Design review of a minibinder against an antibiotic biosynthesis monooxygenase

The target is an antibiotic biosynthesis monooxygenase from a Hydrogenedentes bacterium.

Target sequence: MISVIAKIPLQEGKADEFTEAFKEVAKGVATEEGNFLYSLNFSKKEPDLAVIMERYQDKEALGVHSESDHYKAFGPRIKDLVAGPPEVVIMKEIIVA

Starting binder sequence: GYNVTREELELLPIVYKLMPDILPPDGPVRVTFPVFDENDKLIGTRSYVFTIKELEEFLRENQ

None of these binders has been made or tested, so every structure and every effect on binding is a prediction.

Variant 1 introduces D21Q and F33L into the starting binder, and predicted affinity is higher. The start cannot be placed reliably on the target, but this variant can. Q21, in the binder's first helix, rests against target Y71, K72 and G75 and hydrogen-bonds to the G75 backbone, while L33, in the binder's first strand, meets target I90. Glutamine's longer, neutral side chain may suit that helical surface better than aspartate, though either mutation could be responsible. The variant becomes the current lead.

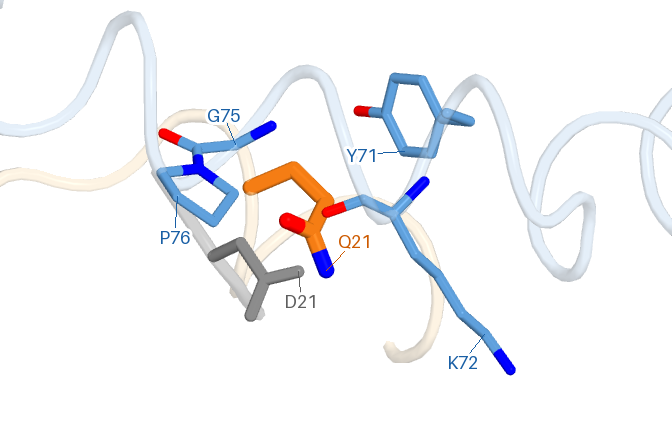
D21Q beside target Y71, K72, G75 and P76, with the old side chain gray, the new one orange and target residues blue. In every panel, a dashed line is a polar contact in that particular model; the description keeps to bonds found in a majority of the models.

Variant 2 combines I14T with the reversion Q21D and is disfavored by the calculation. In the current lead, I14 on the first helix lies against target K59, L62 and G63, and Q21 makes the contacts just described. The variant has no dependable binding mode. Threonine offers less nonpolar surface and aspartate has less reach, so both changes plausibly weaken the helix's hold. Neither is kept.

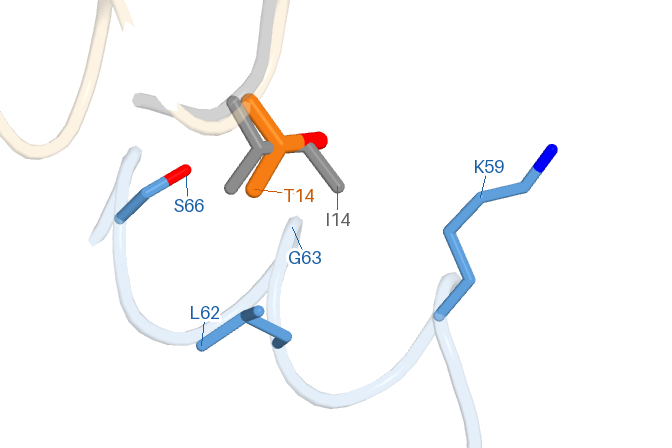
I14T with target K59, L62, G63 and S66.

Variant 3, carrying E10I, I22L and R30L, is predicted to be neutral. At binder position 10, isoleucine still touches target K59 but gives up glutamate's salt bridge. L22 only grazes several residues, where I22 sat against target I8 and P86. L30 preserves the backbone hydrogen bonds to target P86 and V88, as expected of bonds that need no particular side chain. Elsewhere, binder M19 gains target V88, while binder Q21 loses G75 and binder P24 loses V82. The current lead stays.

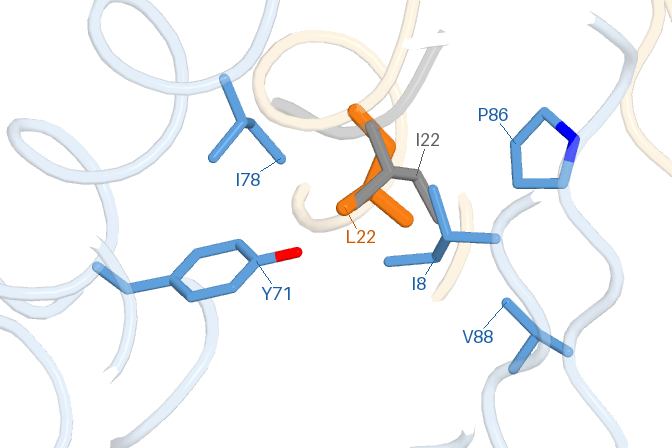
I22L among target I8, Y71, I78, P86 and V88.

Variant 4 pairs E7H with P28T and gives a predicted gain. Position 7, in the first helix, has no persistent target contact as either residue. At position 28, in the first strand, proline's contact with target P85 gives way to a light brush of threonine against P85 and P86, and binder Q21 loses its hydrogen bond to target G75. These contacts do not explain the gain, although threonine is generally better suited to a strand than proline. Both mutations enter the current lead.

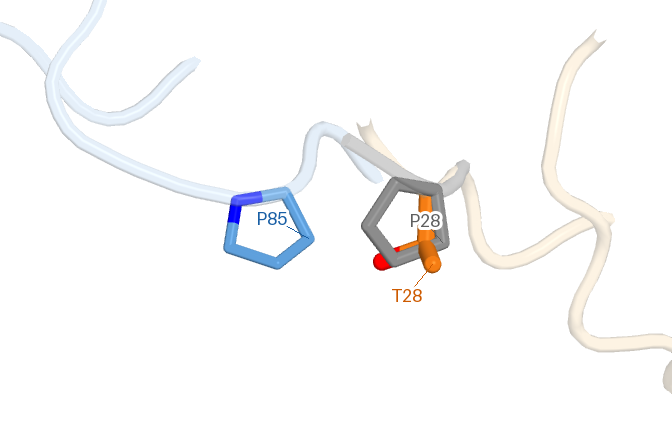
P28T next to target P85.

Variant 5 makes L18E and F36Y, and the predicted loss is large. In the current lead, L18 on the first helix lies against target S66 and Y71, with a hydrogen bond from its backbone to Y71, and F36 on the strand leans on target K92. The variant no longer docks convincingly. Both mutations add polarity at contact sites, but their effects cannot be separated, and both are dropped.

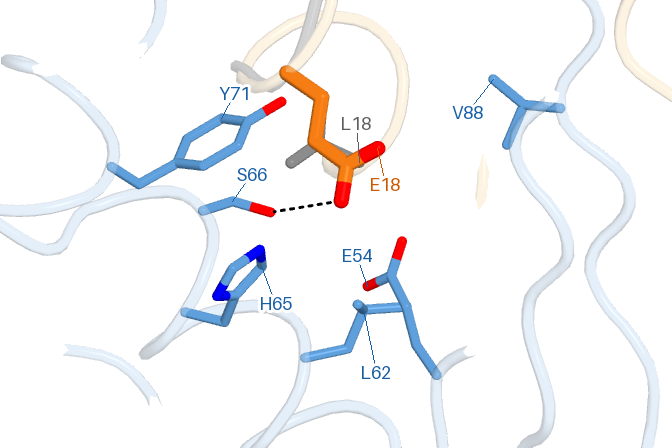
L18E with target E54, L62, H65, S66, Y71 and V88.

Variant 6, with E10L and V31T, is strongly disfavored by the calculation. L10 stays against target K59 without the salt bridge, and binder position 31 only skims target V88 as either valine or threonine. Variant 3 gave up the same salt bridge with no net cost, so that alone is an unconvincing explanation. A polar threonine might unsettle the packing of the binder's strand, but the contacts leave the cause open. The current lead is unchanged.

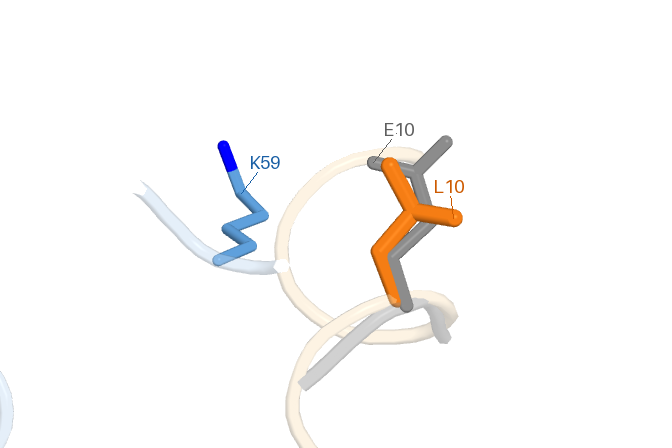
E10L beside target K59.

Variant 7 brings together L11F and L18E, and predicted affinity is much lower. L11, in the first helix, had bridged target K59 and I90, and L18 had covered target S66 and Y71. With both replaced, no reliable complex is modelled. A bulkier residue and a new charge on the same helix may be hard to seat in this background. The pair is set aside.

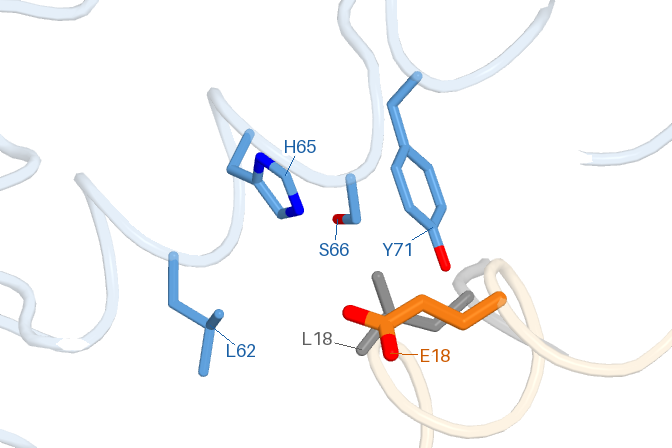
L18E with target L62, H65, S66 and Y71.

Variant 8 combines V4P and L11F for a predicted loss. Binder position 4 is in a loop and makes no lasting target contact before or after. F11 keeps leucine's contacts with target K59 and I90 and extends to I2, while binder M19 picks up target V88 and binder L42 picks up target I94. The ring evidently finds room, so the contacts do not account for the loss, and the current lead stands.

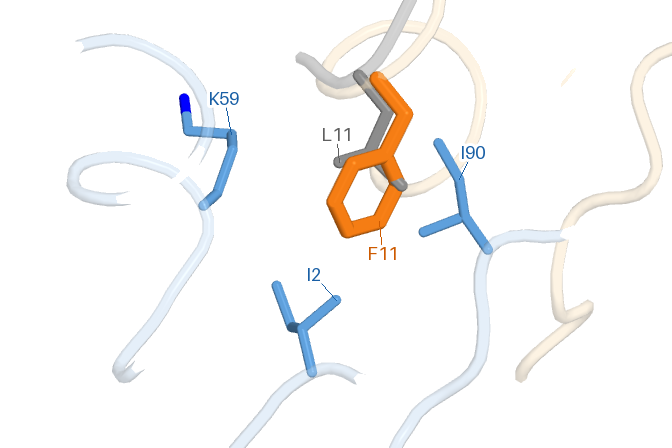
L11F against target I2, K59 and I90.

Variant 9, L18Q with I22A, is predicted to be strongly deleterious. L18 had rested on target S66 and Y71, and I22 on target I78 and P86, but the variant has no well-defined placement. Alanine removes most of the nonpolar side chain at the end of the first helix, a plausible cause, though glutamine at 18 may contribute. Neither is retained.

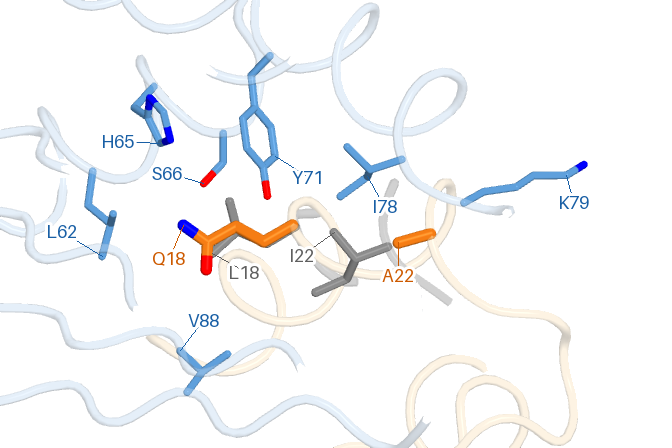
L18Q and I22A with target L62, H65, S66, Y71, I78, K79 and V88.

Variant 10 joins L11F to L33I, and predicted affinity falls. F11 here touches only target I90, losing the K59 contact that leucine had, and I33 makes only glancing contact with I90, where L33 was well seated. Binder I14 loses target G63 and binder I22 loses target P86, although M19 gains target V88. Since positions 11 and 33 share I90, reshaping both may spoil their joint fit. The current lead remains.

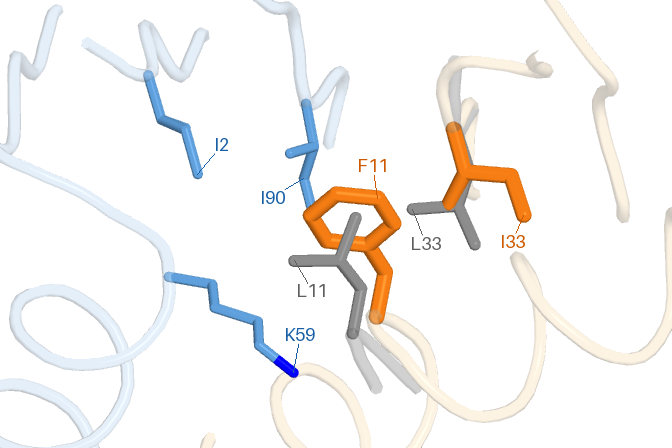
L11F and L33I around target I2, K59 and I90.

Variant 11 carries V4P, L11F and F58V and shows a large predicted loss. F11 again reaches target I2 as well as K59 and I90, and positions 4 and 58 have no stable target contact before or after. The only difference from variant 8, which loses less, is F58V in the binder's second helix. Shrinking that phenylalanine may weaken the binder's own core. The variant is discarded.

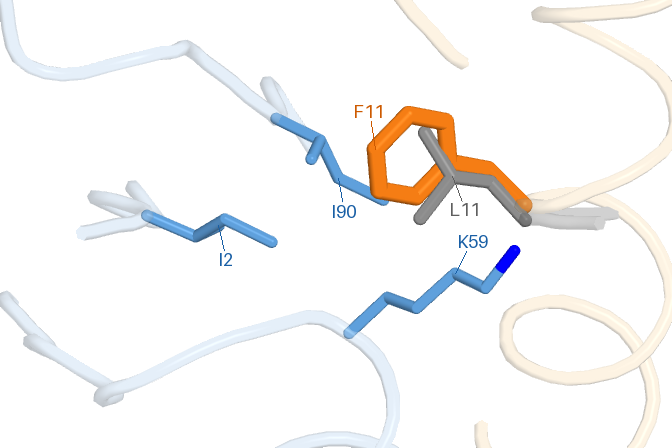
L11F with target I2, K59 and I90.

Variant 12 combines L11F, P13A and L18E and is favored by the calculation. F11 now lies against target I2 and L62 as well as K59 and I90. E18 retains contact with target S66 and Y71, though the backbone hydrogen bond is absent. Binder M19 gains target P86 and V88, I22 trades target P86 for G75, and I14 loses target K59.

Position 13 has no regular target contact as either residue, yet P13A is all that separates this variant from variant 7. Proline lacks the backbone NH that a helix needs, so alanine probably lets the first helix take a shape that accommodates F11 and E18. All three mutations join the current lead.

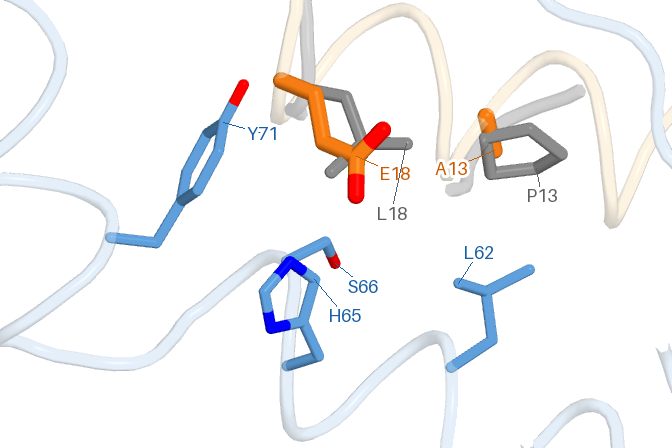
L18E and P13A, with target L62, H65, S66 and Y71.

Variant 13 introduces I22N and R30E, which together are heavily disfavored by the calculation. I22 had nestled against target G75, I78 and K79, while R30 lay on target E87 and paired through its backbone with P86 and V88. The variant cannot be docked with confidence. Asparagine is a poor match for I78, and glutamate puts a negative charge beside E87, so either could be at fault. Both are left out.

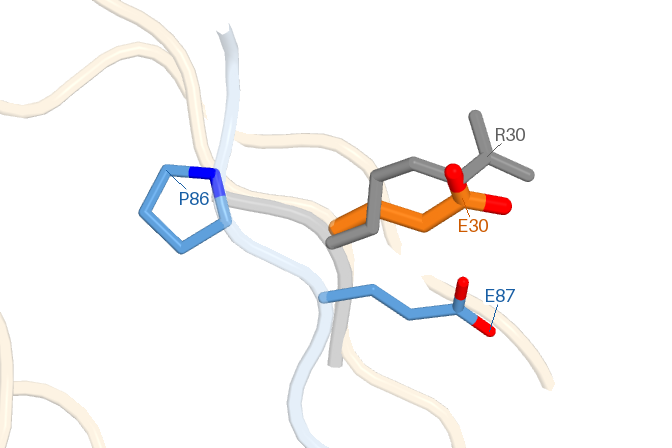
R30E beside target P86 and E87.

Variant 14, with Q21K and V29M, has much lower predicted affinity. K21 keeps target Y71 and hydrogen-bonds to the S66 backbone but leaves K72, which carries the same charge. On the strand, M29 adds target V88 to valine's contact with P86. Meanwhile binder M19 loses both P86 and V88, and binder K17 loses target E67. One reading is that the new methionine displaces M19, exchanging an existing fit for a poorer one. The current lead holds.

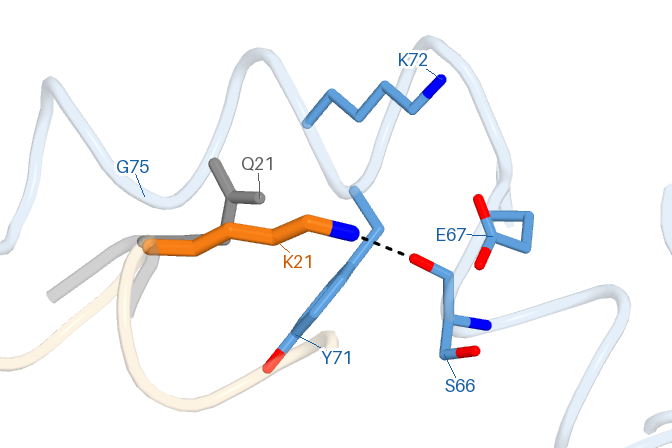
Q21K with target S66, E67, Y71, K72 and G75.

Variant 15 makes L23I and L33M, and the result is a large predicted loss. Position 23, in the loop after the first helix, still touches target P86, and position 33 still touches target I90. The only contact lost is between binder I22 and target K79, which hardly explains so large an effect. Side-chain shape may matter at one or both sites, and the leucines are kept.

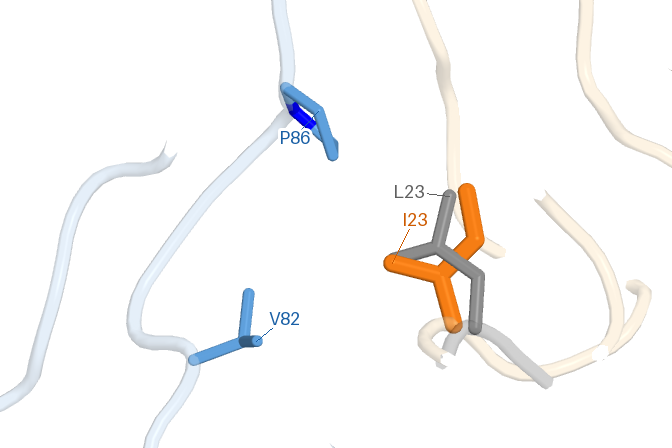
L23I near target V82 and P86.

Variant 16 carries E18R, Q21L and P34A and is predicted to be deleterious. R18 keeps target S66 and Y71 and adds a salt bridge to target E54. L21 holds target Y71 but loses K72. On the strand, A34 exchanges proline's packing against target I90 for a backbone hydrogen bond to it, and binder I14 loses target G63. The new polar bonds may not repay the lost packing. None of the three is adopted.

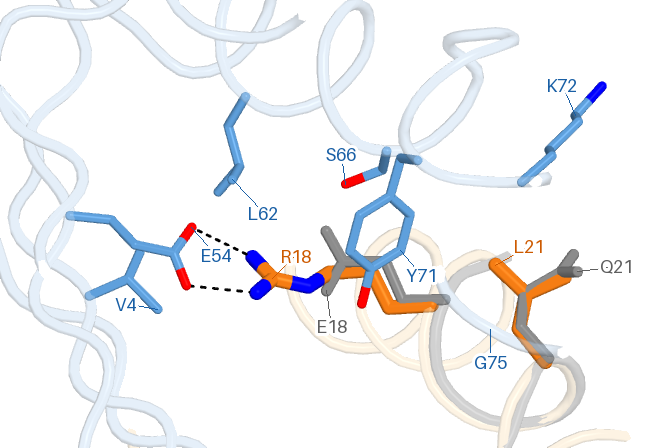
E18R and Q21L with target V4, E54, L62, S66, Y71, K72 and G75.

Variant 17 pairs P20S with K53R and is predicted to be beneficial. Neither position 20, in the first helix, nor position 53, in the second, makes a sustained target contact before or after. However, the backbone of binder E18 regains its hydrogen bond to target Y71. Removing another helical proline may let that segment settle, though a contribution from K53R cannot be excluded. Both are carried forward.

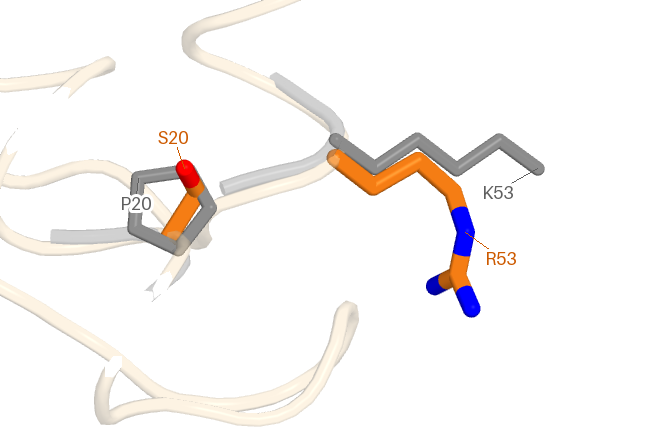
P20S and K53R, with no target residue close enough to be drawn.

Variant 17 is the best design overall, with a confidently modelled interface and a large predicted gain over the start. It carries E7H, L11F, P13A, L18E, P20S, D21Q, P28T, F33L and K53R.

Final binder sequence: GYNVTRHELEFLAIVYKEMSQILPPDGTVRVTLPVFDENDKLIGTRSYVFTIRELEEFLRENQ

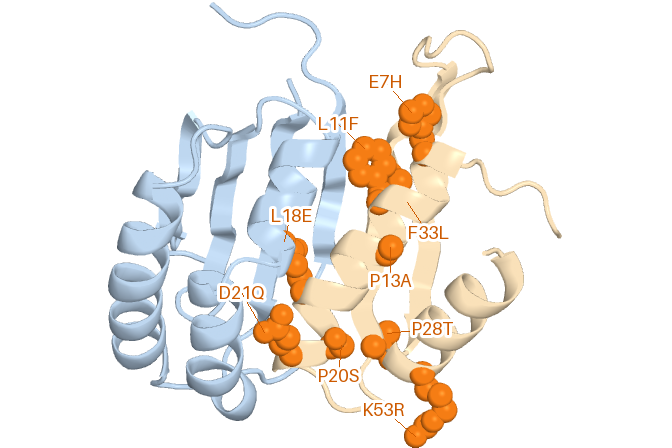
The final complex, with the target pale blue, the binder pale orange and side chains that differ from the start as orange spheres.

The predictions favor a binder that lays a helix along the target's helical face and pairs a strand with the target's own. The strand is held by backbone hydrogen bonds from binder R30 to target P86 and V88, and from binder T32 to target V88 and I90. Nonpolar side chains cover the surface around it: binder L23 and V29 on target P86, M19 on P86 and V88, L33 and P34 on I90, and F36 on K92.

On the helix, the favored design has binder F11 against target I2, K59, L62 and I90, I14 against L62 and G63, and a sizeable hydrophobic residue at 22 against G75, I78 and K79. Polar residues complete the face. Binder H7 hydrogen-bonds to target K59, E10 and K17 form salt bridges with K59 and E67 respectively, E18 lies on S66 and Y71, and Q21 on Y71 and K72. F11 and E18 appear in a predicted gain only once proline 13 is gone.

The calculations argue against prolines at binder positions 13 and perhaps 20, and against shrinking F58. Variants with small or polar residues at 14 or 22, aspartate or lysine at 21, glutamate at 30, or isoleucine or methionine at 33 are also disfavored, though each of those changes comes with another mutation. Extra contacts alone do not ensure higher predicted affinity, and the shape of the helix that presents them appears to matter too.